The target was the Fe-S cluster assembly protein HesB.

Target sequence: MMQQLKSKIFLRDEAKAWLNRHNGGSEVIRVVPSYAPVGHQCYELYTAYDQTGENLGRVLFDSDGYWIYDGDDLNVIEQEQVAKFIINYVEVL

Starting antibody Fv: VH: QVQLVQSGAEVKKPGSSVKVSCKASGYTDTSKAVNWVRQAPGQGLEWMGWIYPALGATYYNPKFKGRVTITADKSTSTAYMELSSLRSEDTAVYYCARSDGTGSLGYWGQGTTVTVSS VL: DIVMTQSPDSLAVSLGERATINCRSSQSLVPGGVPIKVEWYQQKPGQPPKLLIYKTSRRASGVPDRFSGSGSGTDFTLTISSLQAEDVAVYYCFHNQLNRYTFGGGTKVEIK

Every structure here was modelled, and each effect reported rests on a computed assessment of the interface, not on a measurement.

The first step was HC S31G (HC and LC mark the binder's heavy and light chains, each numbered sequentially; unprefixed residues are the target's). HC Ser31, in CDR-H1, lay against Ile68 and hydrogen bonded to the backbone of Tyr69. The variant was predicted to be on par with the starting design, which remained the template. The glycine only grazed this strand, but HC Leu55 reached Asp62 and LC Lys55 gained a salt bridge to Asp73, perhaps offsetting the loss.

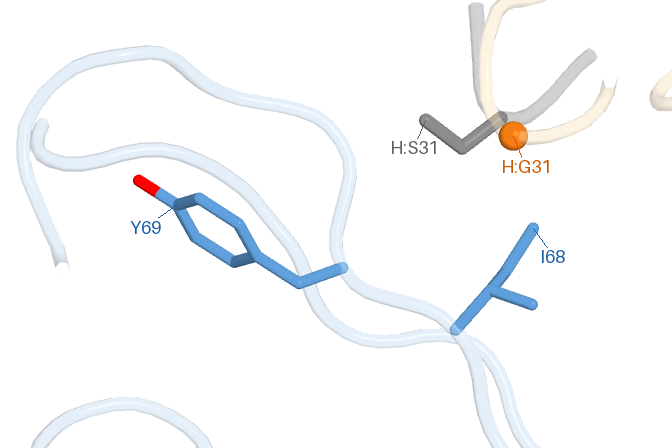
HC S31G beside Ile68 and Tyr69, with the old side chain gray, the new one orange and target residues blue. Throughout, dashed lines are the polar contacts of just the one model drawn; some don't hold up in repeat predictions, and the text doesn't count them.

Next came LC Q97G in CDR-L3, where the glutamine just brushed Glu44 and Tyr46. With this substitution the binder was expected to hold the target about as tightly as before, and it was not kept. The glycine made no lasting contact, so in this background the glutamine seemed to contribute little.

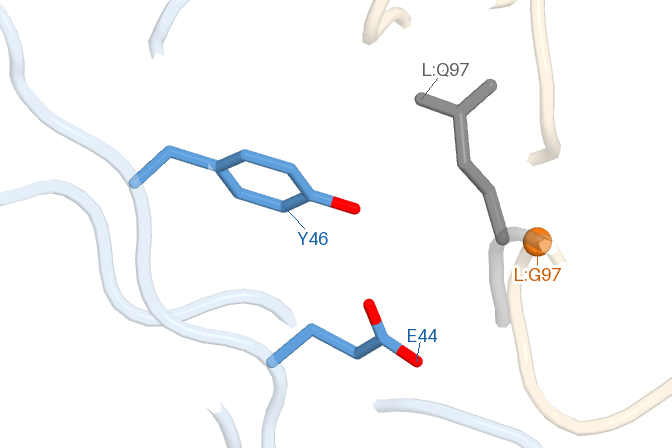
LC Q97G near Glu44 and Tyr46.

LC L98Y replaced the neighbouring leucine, which rested on Ser34 and Glu44 and bonded to Glu44 through its backbone. In silico, affinity was essentially unaltered, and the leucine stayed. The tyrosine lay along Pro33, Ser34 and Tyr35 and hydrogen bonded to the Pro33 backbone, while the Glu44 contacts went and LC Lys37 stopped packing against Thr52. It looked like an even trade.

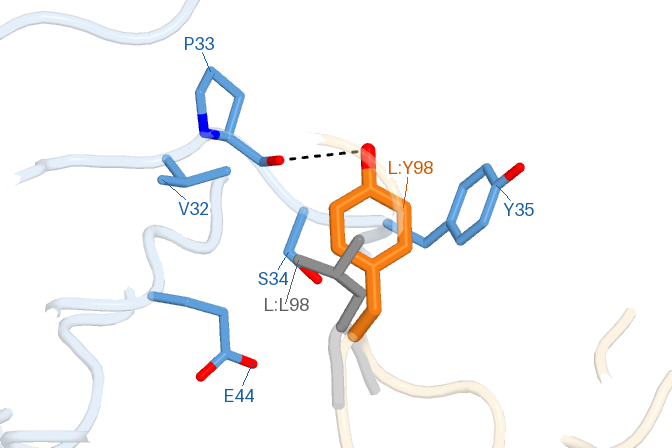
LC L98Y with Val32, Pro33, Ser34, Tyr35 and Glu44.

The fourth step was HC L55I + LC P31Y. HC Leu55, in CDR-H2, sat on the hydrophobic pair Leu60 and Ile68, and LC Pro31, in CDR-L1, hardly reached Val32. The pair was predicted to strengthen the interaction and became the template. The isoleucine kept both contacts and added His40, through packing and a backbone hydrogen bond. The tyrosine covered Val32 and hydrogen bonded to Asp13, and the salt bridge from LC Lys55 to Asp73 appeared again. Either substitution could plausibly have helped by extending the interface, but neither was tested alone.

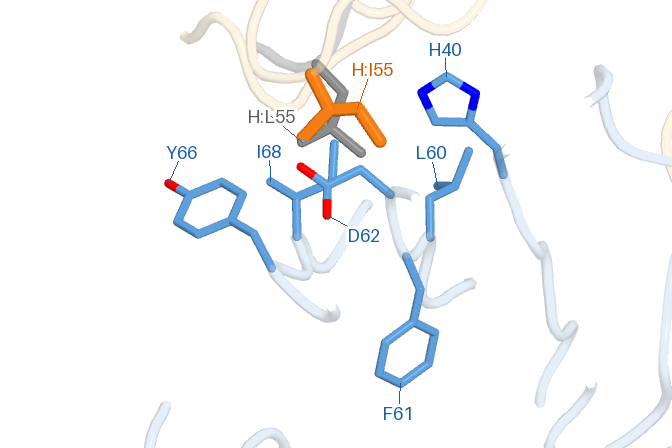
HC L55I among His40, Leu60, Asp62 and Ile68.

HC A57V enlarged a CDR-H2 alanine that touched His40. The modelled complex formed about as readily, so the template stood. The valine reached Pro37 and Asp62 as well as His40, and a few contacts appeared elsewhere, but HC Ile55 lost His40 and HC Ser31 came off Ile68. The extra bulk apparently redistributed the packing without improving it.

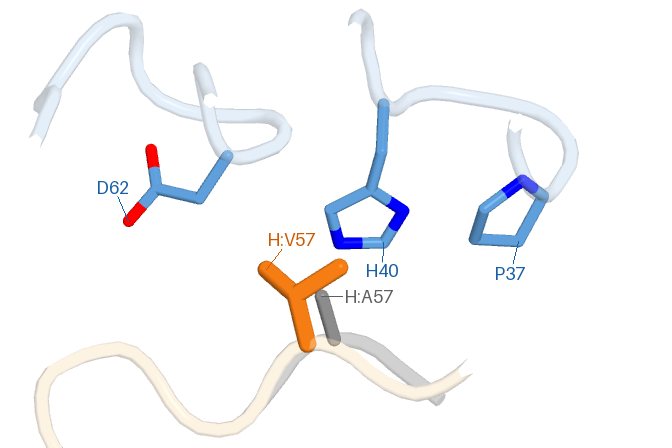
HC A57V next to Pro37, His40 and Asp62.

LC N99Q lengthened a CDR-L3 asparagine that hydrogen bonded to Ser34, Arg58 and the backbone of Tyr35. Computationally it looked like a wash and was set aside. The glutamine kept the Tyr35 bond and packed on that residue, but gave up the other two, and LC Leu98 loosened its hold on Ser34 and Glu44. The asparagine's network evidently mattered less than its appearance suggested.

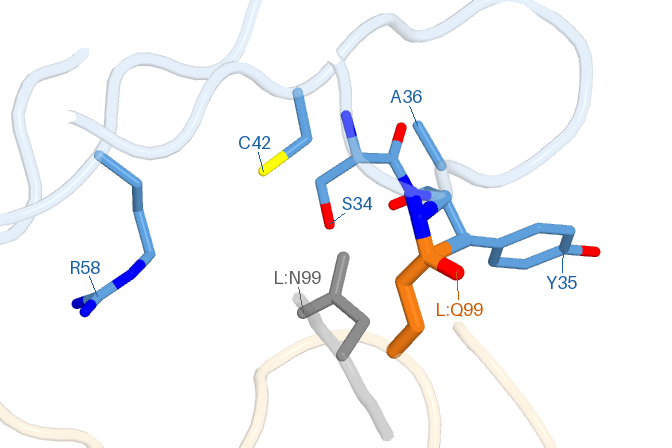
LC N99Q with Ser34, Tyr35 and Arg58.

LC K37N shortened a CDR-L1 lysine that reached the backbone of Thr52. The result was likely a binder on par with the template, which was retained. The asparagine made no steady contact at all. A hydrogen bond from a flexible lysine to a loop may be worth little, since water can readily replace it.

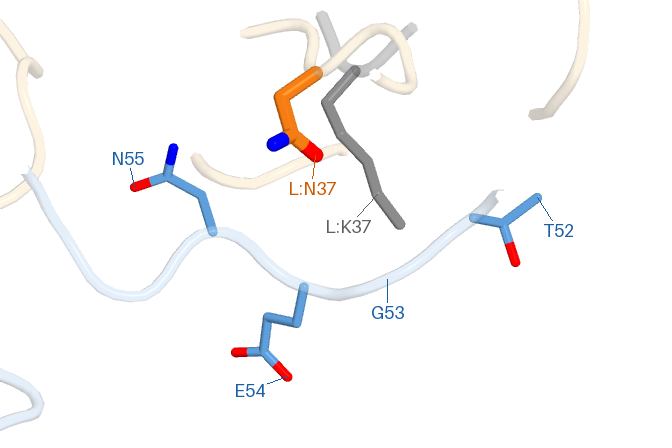
LC K37N near the loop from Thr52 to Asn55.

HC Y52M changed the CDR-H2 tyrosine that lay across Leu60, Ile68 and Asp70 and hydrogen bonded to Asp70. This binder was predicted to bind far less tightly and was dropped. Methionine touched the same residues but could not supply the hydrogen bond; HC Ala54 also lost Ile68, and HC Ile55 lost His40. Hydrophobic contact alone was seemingly not enough. The hydroxyl, the rigid ring or both probably anchored the loop.

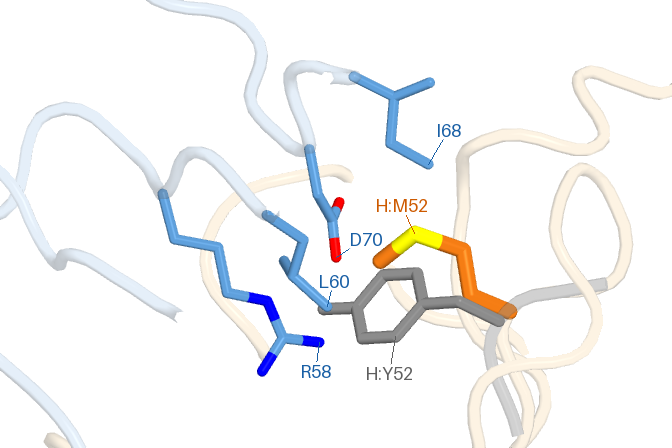
HC Y52M against Arg58, Leu60, Ile68 and Asp70.

LC G33N put a side chain on a CDR-L1 glycine that only skimmed Arg30. In silico it raised affinity, and it was carried into the template. The asparagine also only skimmed Arg30, so the contacts did not explain the gain. An effect on the loop's conformation is one possibility.

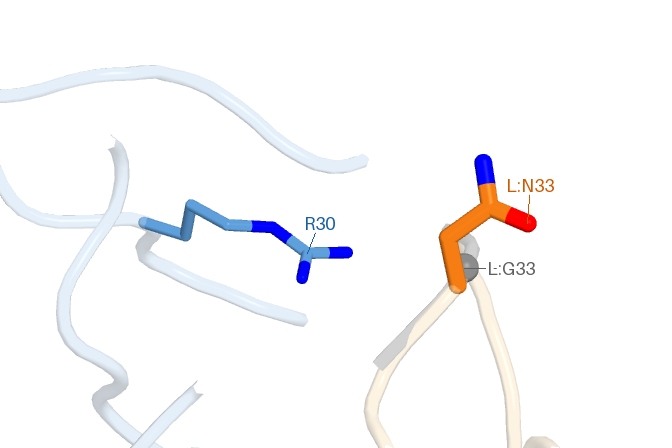
LC G33N beside Arg30.

LC Q97G was then tried on this template, with the glutamine still at the fringe of Glu44 and Tyr46. This time it was predicted to weaken the interaction greatly, and the glutamine stayed. The glycine had no steady contact, and LC Leu98 lost both its packing on Val32 and its backbone bond to Glu44. The glutamine may have been supporting its neighbour, although the earlier neutral result meant any such role depended on context.

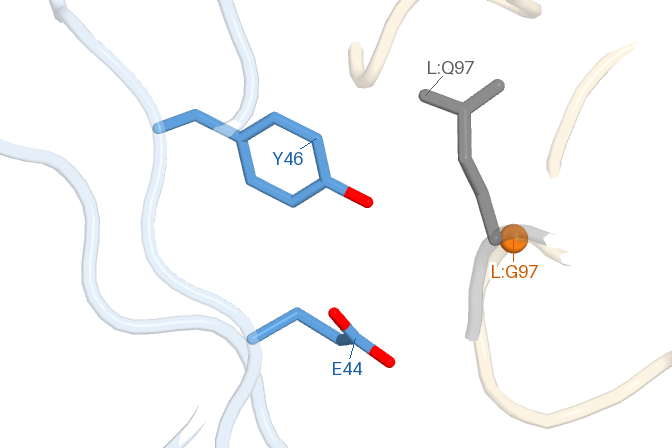
LC Q97G with Glu44 and Tyr46.

HC G103L altered a CDR-H3 glycine that had no consistent contact with the target. The complex was predicted to form more readily, and the leucine joined the template. It packed against Gly57, Arg58 and Asp70, the last of these also a partner of HC Tyr52. Even charged residues offer aliphatic carbons to pack on, and the leucine probably filled vacant space over them without costing an existing contact.

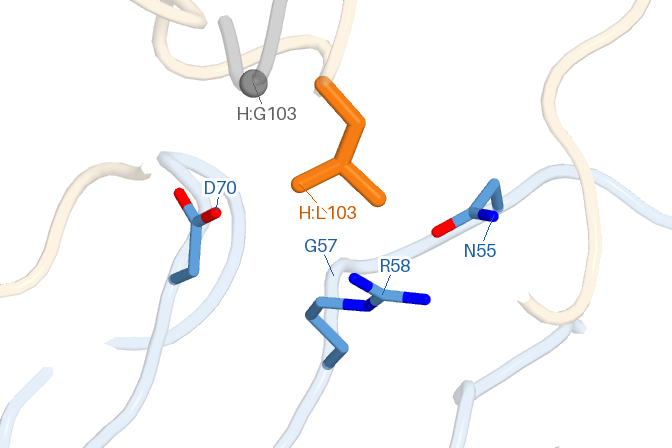
HC G103L with Asn55, Gly57, Arg58 and Asp70.

LC Q97G came up again in the new background, where the glutamine's contacts with Glu44 and Tyr46 remained marginal. In the model it looked like a downgrade and was not adopted. The glycine barely met Glu44, and LC Leu98 again left Val32. LC Arg100 also lost its hydrogen bond to Tyr35, and LC Lys37 its packing on Thr52, which again suggested an indirect effect.

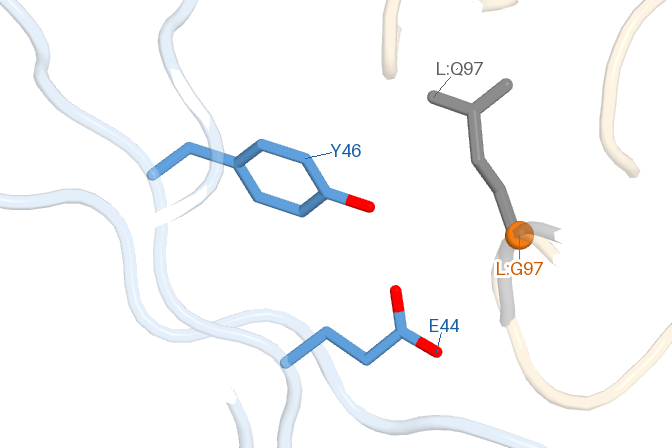
LC Q97G alongside Glu44 and Tyr46.

LC N99W replaced the asparagine that was bonded to Ser34, Arg58 and the Tyr35 backbone and now also packed on Tyr35. This was likely a poorer binder, and the template was unchanged. Tryptophan packed on Ser34, Tyr35 and Cys42 but made none of the hydrogen bonds. HC Tyr59 lost Ala36, LC Val34 lost Val32, and LC Asn33 lost a backbone bond it had by then formed to Arg30. Since glutamine had shed bonds without penalty, the indole's bulk was the likelier cause.

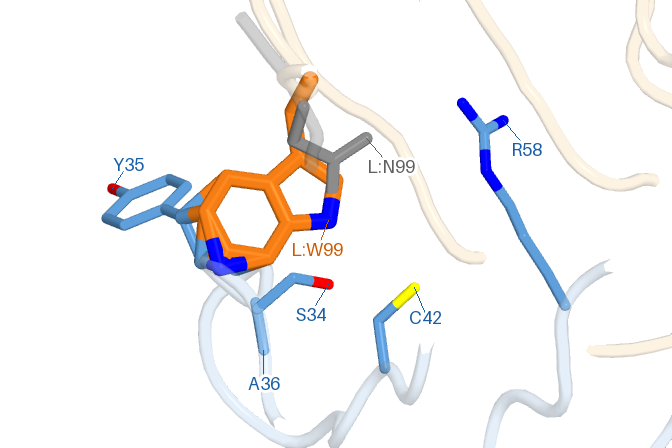
LC N99W among Ser34, Tyr35, Cys42 and Arg58.

LC N99D exchanged the same asparagine, with the same partners, for an acid of nearly identical shape. Binding was expected to be about as tight, and the asparagine was kept. The aspartate retained only the packing on Tyr35, with no salt bridge to Arg58, while LC Arg100 let go of Tyr35 and HC Tyr59 of Ala36. Losing the hydrogen bonds was thus tolerated, which supported size as the limit here.

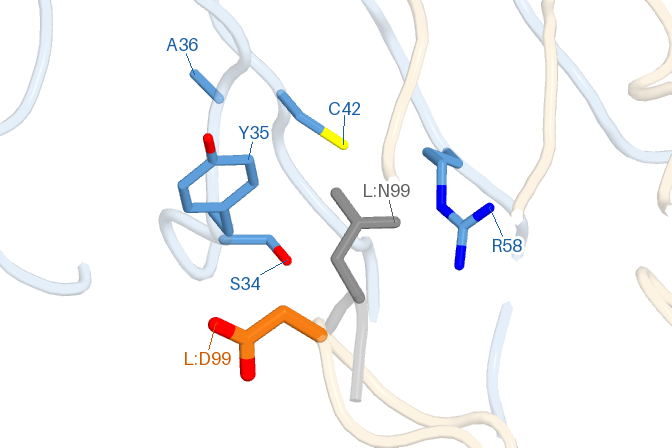
LC N99D among Ser34, Tyr35 and Arg58.

HC G101N changed a CDR-H3 glycine that formed a backbone-to-backbone hydrogen bond with Asp72. Computed affinity hardly moved, and the substitution was not taken forward. The asparagine packed on Asp72 in place of that bond. HC Lys32 gained a salt bridge to Asp70, while HC Ser31 lost its bond to Tyr69 and LC Lys37 its packing on Thr52, so gains and losses presumably cancelled.

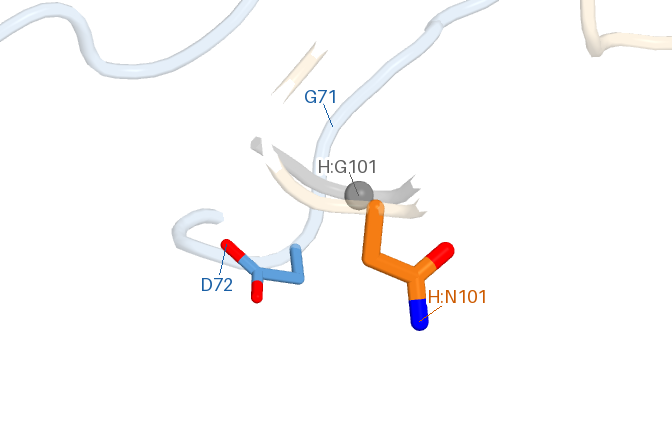
HC G101N beside Gly71 and Asp72.

LC P35K + LC Q97G combined two lightly engaged positions: the CDR-L1 proline grazed Arg30, Gln51 and Thr52, and the glutamine grazed Glu44 and Tyr46. Together they were predicted to weaken the interaction and were discarded. The lysine bonded to the Gln51 backbone and packed on Thr52, the glycine remained marginal, and HC Tyr59 lost Ala36. The glycine was the natural suspect, having been unfavourable by itself on this template.

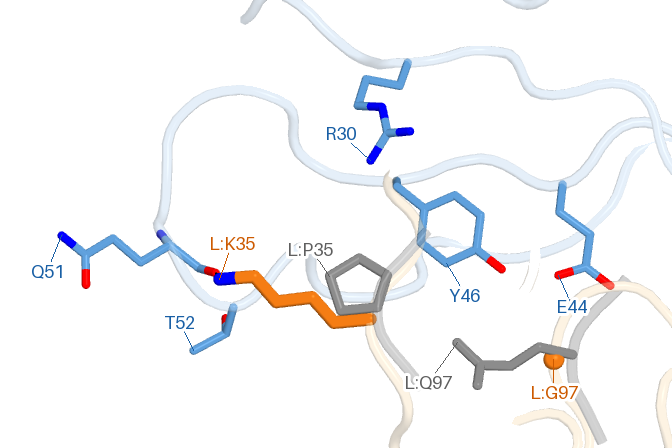
LC P35K + LC Q97G with Arg30, Glu44, Tyr46, Gln51 and Thr52.

LC P35K was then made alone, again removing the proline at the edge of Arg30, Gln51 and Thr52. The modelled complex formed about as readily as the template's, and the proline stayed. The lysine still bonded to the Gln51 backbone, to no evident benefit. That pointed to LC Q97G as the source of the preceding loss.

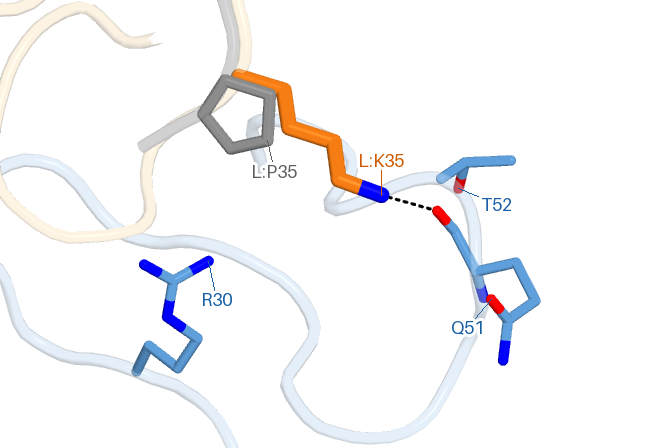
LC P35K near Arg30, Gln51 and Thr52.

LC Q97G + LC R100Q removed both the glutamine bordering Glu44 and Tyr46 and a CDR-L3 arginine that packed on and hydrogen bonded to Tyr35. In silico the pair made little difference and was not kept. The glycine brushed Glu44 and Arg58, and the new glutamine had no steady contact. HC Lys32 gained the Asp70 salt bridge, but HC Tyr59 lost Ala36, LC Val34 lost Val32 and LC Asn99 lost Arg58. The contacts did not account for the glycine being tolerated here, and LC R100Q was never tested alone.

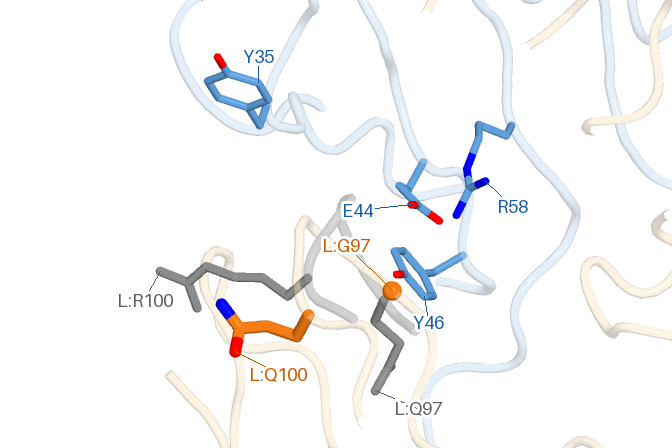
LC Q97G + LC R100Q with Tyr35, Glu44, Tyr46 and Arg58.

The best design overall therefore carried HC L55I + HC G103L + LC P31Y + LC G33N. It was predicted to bind far better than the starting design, with a confidently modelled interface.

Final design: VH: QVQLVQSGAEVKKPGSSVKVSCKASGYTDTSKAVNWVRQAPGQGLEWMGWIYPAIGATYYNPKFKGRVTITADKSTSTAYMELSSLRSEDTAVYYCARSDGTLSLGYWGQGTTVTVSS VL: DIVMTQSPDSLAVSLGERATINCRSSQSLVYGNVPIKVEWYQQKPGQPPKLLIYKTSRRASGVPDRFSGSGSGTDFTLTISSLQAEDVAVYYCFHNQLNRYTFGGGTKVEIK

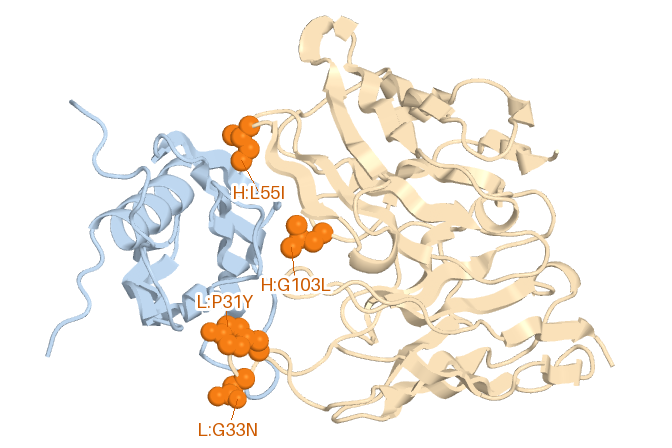
The whole final complex, with the target pale blue, the binder pale orange and the side chains that differ from the start as orange spheres.

What the predictions favoured on this target was, above all, good coverage of the strand surface formed by Arg58, Leu60, Ile68 and Asp70. That called for tyrosine at HC 52, packing across the patch and hydrogen bonding to Arg58 and Asp70, a branched aliphatic residue at HC 55 over Leu60 and Ile68, and leucine at HC 103 against Gly57, Arg58 and Asp70. On the light chain they favoured asparagine at LC 33, whose backbone met Arg30 in the final model. They also favoured tyrosine at LC 31, by then bonded to the Arg12 backbone, though only as tested together with HC Ile55. CDR-L3 held the stretch from Val32 to Tyr35, where leucine or tyrosine served at LC 98 and a modest polar side chain at LC 99. Salt bridges from LC Lys55 and LC Arg58 to Glu54 persisted but were never probed.

The predictions argued against methionine at HC 52, tryptophan at LC 99 and, in most of the improved backgrounds, glycine at LC 97, despite how little that glutamine touched. Adding or removing a lysine's hydrogen bond to the loop at Gln51 and Thr52 made little modelled difference, so such peripheral bonds looked less rewarding than packing beside the central tyrosine.